Side-chain replacements in a minibinder against a DUF6950 domain-containing protein

The target is a DUF6950 domain-containing protein, and the sequence used here may be a single domain of it. The site lies mainly on its strands, with contributions from adjoining loops and a helical segment.

Target sequence: MSGRFHPAVERARARWRSEPFAWGAADCIISVCDYLLDRTGIDPAAPWRGSYCTPEGAEAICLRHGAALGLMRHGMARAGFVPGEPVPGAAVVVDMFGHEITGIFLGGRQTMLRLEGRGLVDWPAPVLEAWPCA

Starting sequence of the 65-residue minibinder: MTNKEKFREKLSKSGDKVQKYIEELEKELDESGEVEISYEEIEEKFTPEEKEVLFELLYWFLFKL

Folding the sequences together gives this model.
């Protein structure tokens, strides 16, 4: 019955429930990159990790790459992750009510998201891009 | 009207089942500072008509307040 998801997905969920959202340390992008670092040993956020600690700083770095999707593409490509099918455990960028949000795909069209002030949200947002972690 | 007041008006016009679900989320947020929302749970509990109203309220709850 256990083992529906890779253990790193379960660890990320536990951390997202127990640790507060924080821009630059535990926001949606950094949280998914922490998951990838835990799962694969490779940090896609290495080029910008630690460079901001405010929502304005997060916005500025995203704008340098166009948007949140552009920043994620940059980090993932630099780290050697290849886009592919949204399989369970894939890192994804989704469109949620017009917002680009990074998350971990759960299967069944659902994505695990970490949202400011709301915590952990499982939501069936359209996937804009996916990176299977293997 | 503030976004909070608009949300309260929308909520007051919704059915009891939808109101109760949102109120439980508000209680969870107040008590723990975070909420957990599962689409599968919503699919199991609500009719399509109820979900339409609920998703509008969830949009406001998640992004407009």
């Amino acid at each position: 019955m256990s083992g529906r998801f890779h253990p790193a997905v379960e660890r990320a969920r536990a951390r997202w429930r127990s640790e507060p959202f924080a821009w630059g340390a535990a926001d949606c992008i950094i949280s998914v990159c922490d998951y990838l670092l835990d799962r694969t040993g490779i940090d896609p956020a290495a080029p910008w990790r630690g460079s901001y600690c405010t929502p304005e700083g997060a916005e500025a770095i995203c704008l340098r790459h166009g948007a949140a999707l552009g920043l994620m593409r940059h980090g993932m490509a630099r780290a050697g992750f290849v886009p592919g099918e949204p399989v369970p455990g894939a890192a994804v960028v989704v469109d949620m009510f017009g917002h680009e949000i990074t998350g971990i795909f759960l299967g069944g069209r659902q994505t695990m998201l970490r949202l400011e002030g709301r915590g952990l949200v499982d939501w069936p947002a359209p996937v804009l891009e996916a990176w299977p972690c293997a | 009207m503030t976004n909070k007041e608009k949300f309260r008006e929308k909520l007051s016009k919704s059915g009891d089942k939808v109101q109760k679900y949102i109120e439980e989320l508000e209680k969870e947020l107040d008590e723990s500072g975070e909420v957990e929302i599962s689409y599968e749970e919503i699919e199991e509990k609500f009719t399509p008509e109820e979900k339409e109203v609920l998703f509008e309220l969830l949009y406001w709850f998640l992004f407009k307040l």

All structures and effects described here are computed, and none comes from measurement. Each variant is built on and compared with the baseline, the best design so far. The first baseline is the starting design, which the model cannot place reliably on the target. Replacements always refer to binder residues.

1. Glu34→Tyr in the binder's strand, Tyr39→Glu in helix 3 and Leu58→Phe in helix 4 together leave predicted affinity about the same. Neither design has a dependable placement, so contacts offer no explanation, and the starting design remains the baseline.

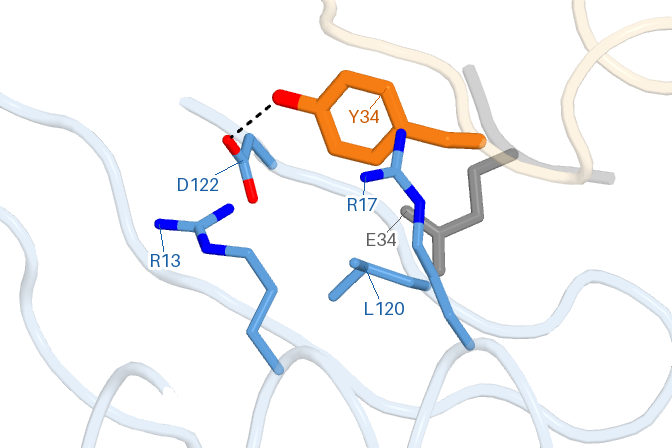
Glu34→Tyr, with the old binder laid onto the new pose, the old side chain in gray, the new one in orange, and target Arg13, Arg17, Leu120 and Asp122 in blue. Dashes in these pictures mark polar contacts in a single prediction; only those that persist from model to model count as bonds in the text.

2. Glu40→Asp in helix 3 has no appreciable predicted effect. The side chain shortens but keeps its negative charge, and the binder's position stays uncertain. The replacement is not kept.

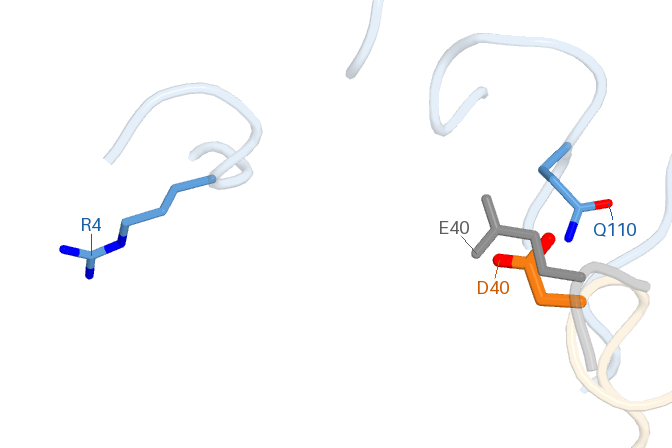
Glu40→Asp, with target Arg4 and Gln110.

3. With Leu62→Gln in helix 4, predicted affinity falls. A polar amide may be a poor substitute for a hydrophobic side chain here, although neither design gives a reliable complex in which to check this. Leu62 stays.

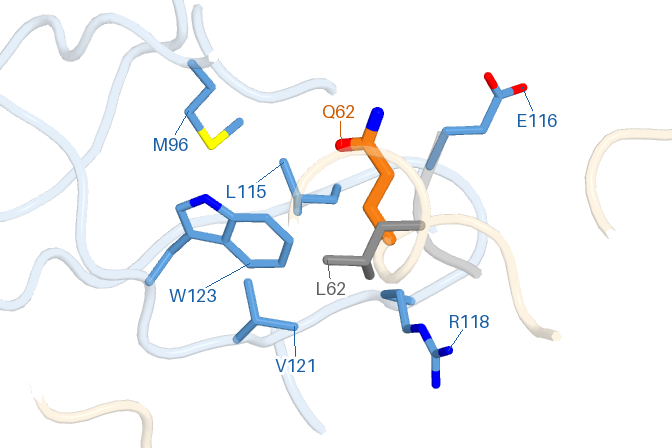
Leu62→Gln, with target Met96, Leu115, Arg118, Val121 and Trp123.

4. Phe55→Ala, Tyr59→Trp and Phe61→Tyr, all in helix 4, give a variant about as likely to bind as the baseline, by the model. Removing one ring and altering two others leaves the binding mode unresolved, and none of the replacements is retained.

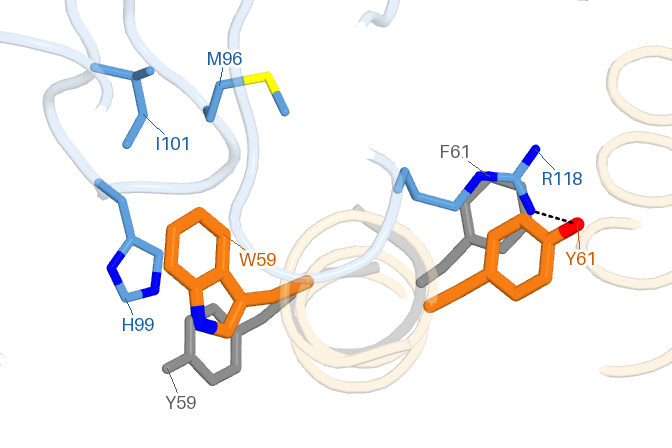
Tyr59→Trp and Phe61→Tyr, with the old binder laid onto the new pose beside target Met96, His99, Ile101 and Arg118.

5. Predicted affinity rises with Glu34→Tyr alone. The binder now takes a defined position, with Tyr34 resting against target Arg17, Gly119 and Leu120. An aromatic ring probably covers the leucine and the arginine's hydrocarbon stem better than glutamate can. The same replacement appears in variant 1, where one or both of its companions apparently cancel the benefit. This variant becomes the baseline.

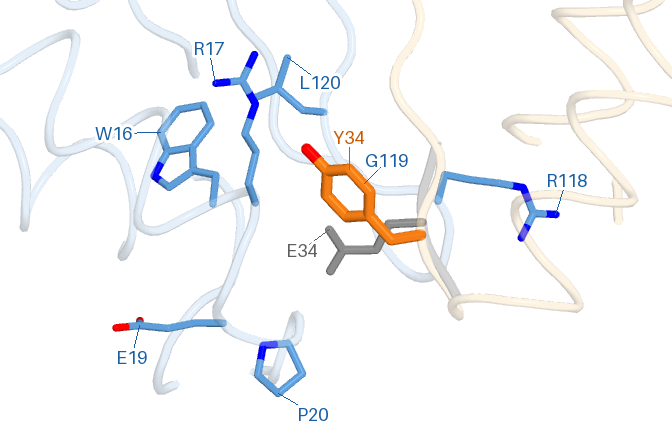
Glu34→Tyr, with target Trp16, Arg17, Gly119 and Leu120.

6. The predicted effect of Leu29→Met in helix 2 is negative. Leu29 lies against target Arg118, whereas the methionine variant has no reliable placement. Branched leucine may support this contact better than the more flexible methionine, and it is retained.

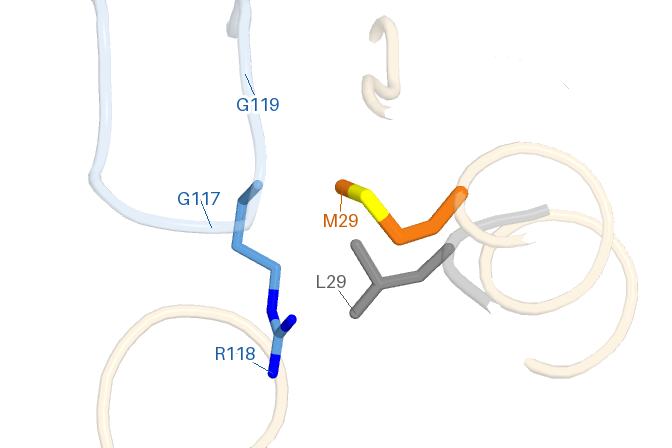
Leu29→Met, with target Gly117, Arg118 and Gly119.

7. Phe61→His in helix 4 makes the design far less likely to bind, by the model. Phe61 presses against target Arg118 and hydrogen-bonds to it through the binder backbone; with histidine, the whole complex becomes uncertain. The smaller, more polar ring plausibly gives the arginine a poorer surface to lie on. The baseline is unchanged.

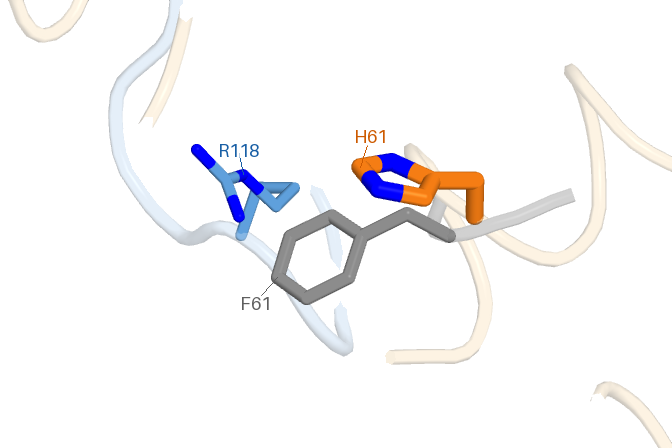
Phe61→His, with target Arg118.

8. With Tyr39→Trp in helix 3, predicted affinity rises. Both residues form a backbone hydrogen bond with target Asp122 and contact target Trp123 and Pro124, while binder Ile37 and Ile42 lose contact with Trp123. The larger indole may cover this patch more fully, but the contacts alone do not explain the gain. Trp39 joins the baseline.

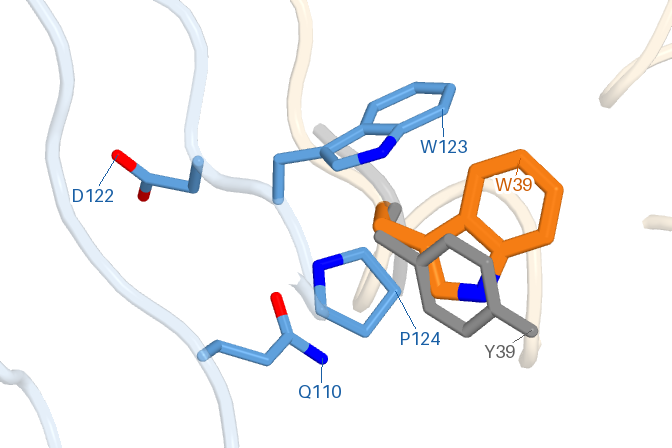
Tyr39→Trp, with target Gln110, Asp122, Trp123 and Pro124.

9. Ser38→Thr, in the loop after the strand, has a negative predicted effect. Either residue only grazes target Asp122. Elsewhere, binder Trp39 gains contact with target Gln110, and binder Phe55 leaves target Phe97. That lost aromatic contact may matter, but no local cause is evident. The baseline keeps Ser38.

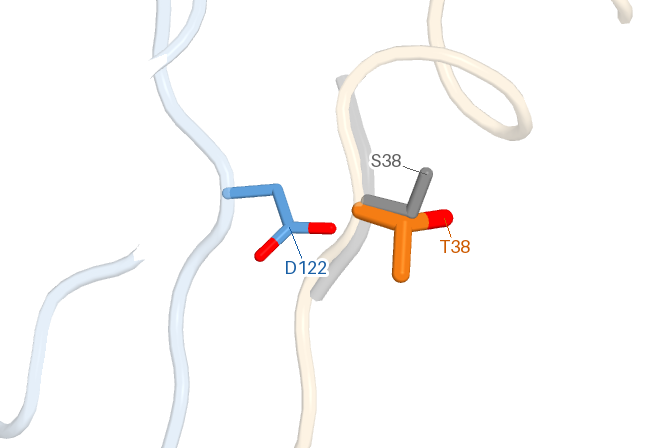
Ser38→Thr, with target Asp122.

10. Predicted affinity falls sharply with Ile37→Val in the strand. Ile37 pairs its backbone with target Leu120 and Asp122 and touches target Val121; valine keeps only the Asp122 bond. Removing one carbon appears to loosen the strand's fit, despite a new contact between binder Leu62 and target Trp123. The variant is dropped.

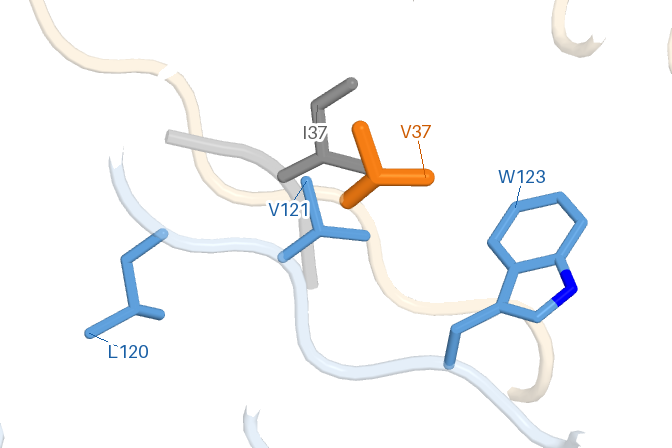
Ile37→Val, with target Leu120, Val121 and Trp123.

11. Ser38→Thr, Leu62→Phe and the C-terminal Leu65→Gln together have a positive predicted effect. Phe62 keeps leucine's contacts with target Leu115, Arg118 and Val121 and extends to Met96 and Trp123. Thr38 now brushes target Gln110 and Pro124, while position 65 still only skims Arg118.

The binder also shifts. Its Gly33 pairs with the backbone of target Leu120, and its Tyr34 gains hydrogen bonds to target Arg13 and Asp122 while leaving Gly119. Binder Val35 loses its backbone bond and packing with target Arg118. Fuller hydrophobic packing by Phe62 is a plausible contributor, consistent with variant 3, but no replacement can be credited separately. All three enter the baseline.

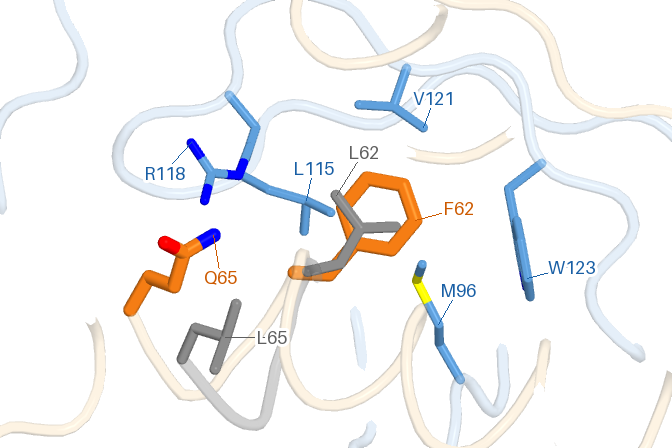
Leu62→Phe and Leu65→Gln, with target Met96, Leu115, Arg118, Val121 and Trp123.

12. Combining Leu29→Gln, Ile37→Val and Phe61→Tyr makes binding much less likely, by the model. Position 29 exchanges packing against target Arg118 for a hydrogen bond to the backbone of target Gly117, and Tyr61 holds no stable target contact, so Arg118 loses both partners. Val37 touches target Val121 instead of Trp123 and loses the backbone bond to target Gln110.

Also lost are binder Tyr34's bond to target Arg13, binder Glu40's salt bridge to target Arg109 and binder Leu58's contact with target Phe97, although binder Phe55 reaches Trp123. The damage may have several sources, and the baseline stands.

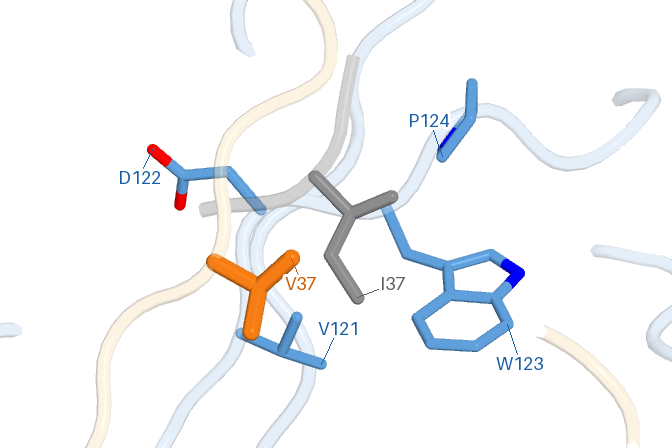
Ile37→Val within the combined variant, with target Val121, Asp122, Trp123 and Pro124.

13. When Ile37→Val is made alone on the present baseline, predicted affinity falls. Valine preserves isoleucine's contacts and adds target Pro124, so the cost seems indirect. The links from binder Tyr34 to target Arg13 and binder Glu40 to target Arg109 again disappear, and binder Leu29 moves from target Arg118 to Leu115. New contacts from binder Phe55 and Tyr59 to target Trp123 and His99, respectively, do not compensate. The larger fall in variant 12 suggests that its other replacements add harm. Ile37 stays.

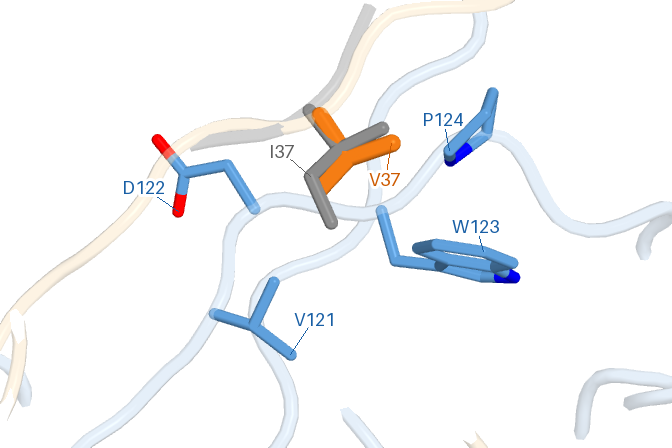
Ile37→Val alone, with target Val121, Asp122, Trp123 and Pro124.

14. Glu36→Lys in the strand makes the design more likely to bind, by the model. Glu36 holds a negative charge close to target Asp122. Lysine keeps the contact and presumably relieves the repulsion, although no salt bridge is seen. Binder Ile37 also gains contact with target Pro124. Lys36 is carried forward.

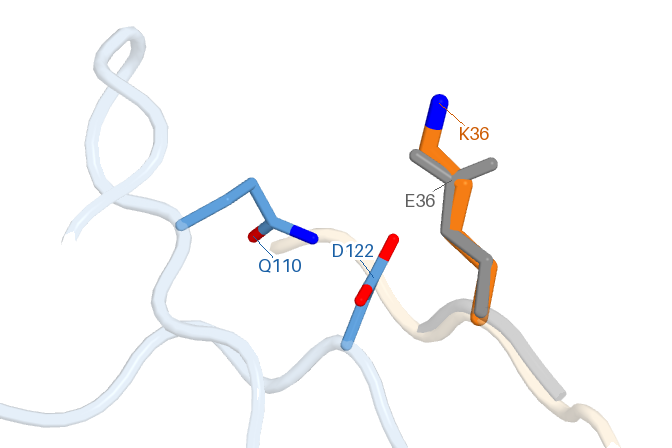
Glu36→Lys, with target Gln110 and Asp122.

15. The predicted effect of Ile37→Thr is strongly negative. Threonine retains the backbone bonds to target Gln110 and Asp122 and the contacts with Trp123 and Pro124, but binder Gly33 no longer pairs with target Leu120. Binder Tyr59 and Phe62 gain contacts with target His99 and Phe97, respectively. Like valine, threonine may be too small here, and its hydroxyl probably suits the nonpolar surroundings poorly. It is not adopted.

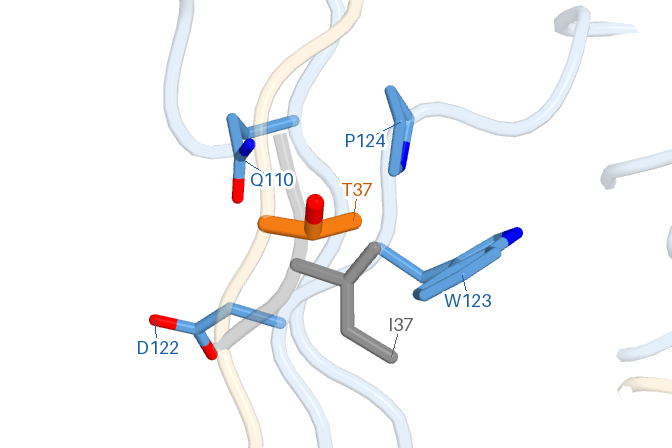
Ile37→Thr, with target Gln110, Asp122, Trp123 and Pro124.

16. Predicted affinity holds roughly steady with Tyr59→Lys in helix 4. Lysine still lies against target Phe97, perhaps using its hydrocarbon stem in place of the ring, while binder Phe62 loses contact with target Trp123. The baseline keeps Tyr59.

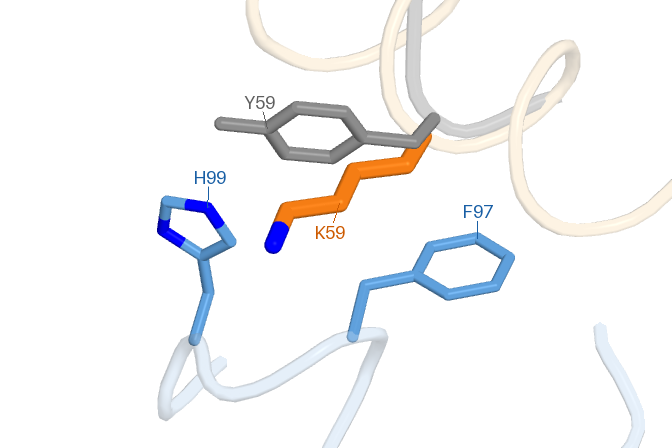
Tyr59→Lys, with target Phe97 and His99.

17. With Tyr34→Ile, Tyr59→Ile and Gln65→Tyr, predicted affinity falls steeply. Ile34 still touches target Arg17 and Leu120 but lacks tyrosine's hydrogen bonds to Arg13 and Asp122 and its packing against Asp122. Position 59 keeps its contact with target Phe97, and position 65 remains marginal. The change at position 34 is therefore the likeliest cause, though it is not isolated. None of the replacements is kept.

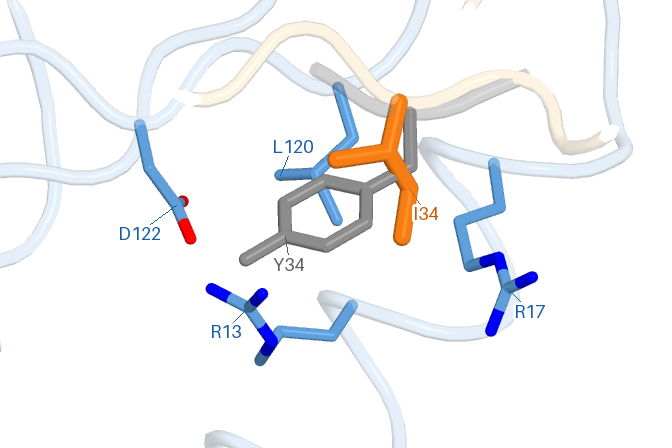
Tyr34→Ile, with target Arg13, Arg17, Leu120 and Asp122.

The best design overall is variant 14, which carries Glu34→Tyr, Glu36→Lys, Ser38→Thr, Tyr39→Trp, Leu62→Phe and Leu65→Gln. By the model, it is far more likely to bind than the starting design, and its interface is predicted with confidence.

Final sequence: MTNKEKFREKLSKSGDKVQKYIEELEKELDESGYVKITWEEIEEKFTPEEKEVLFELLYWFFFKQ

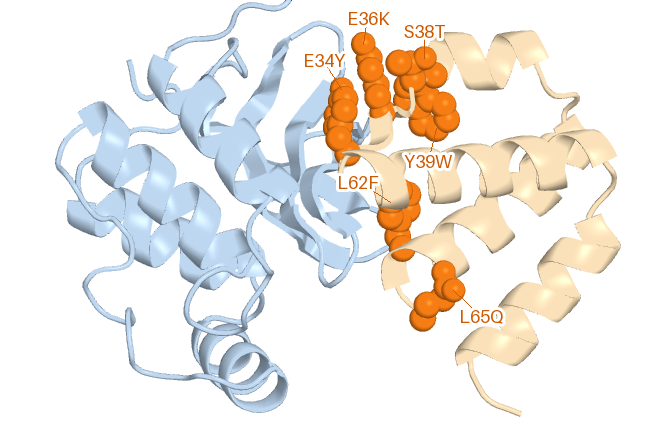
The whole final complex, with the target in pale blue, the binder in pale orange and the side chains that differ from the start as orange spheres.

The predictions favor a binder whose residues 33 to 37 pair backbone to backbone with target Leu120 and Asp122. Along this stretch they favor tyrosine at 34, which both packs and hydrogen-bonds, lysine at 36 beside the target's aspartate, and isoleucine at 37 against target Trp123 and Pro124. Tryptophan at 39 extends the interface to target Arg109 and Pro124. Binder Leu29 and Phe61 supply nonpolar surfaces for target Arg118, while a large hydrophobic residue at 62 meets target Met96, Leu115, Val121 and Trp123. Binder Phe55, Leu58 and Phe63 surround target Phe97, though none is tested alone, and neighboring position 59 tolerates lysine.

The predictions disfavor an acidic residue at binder position 36, a smaller or polar one at 37, methionine at 29, and polar substitutes at 61 or 62.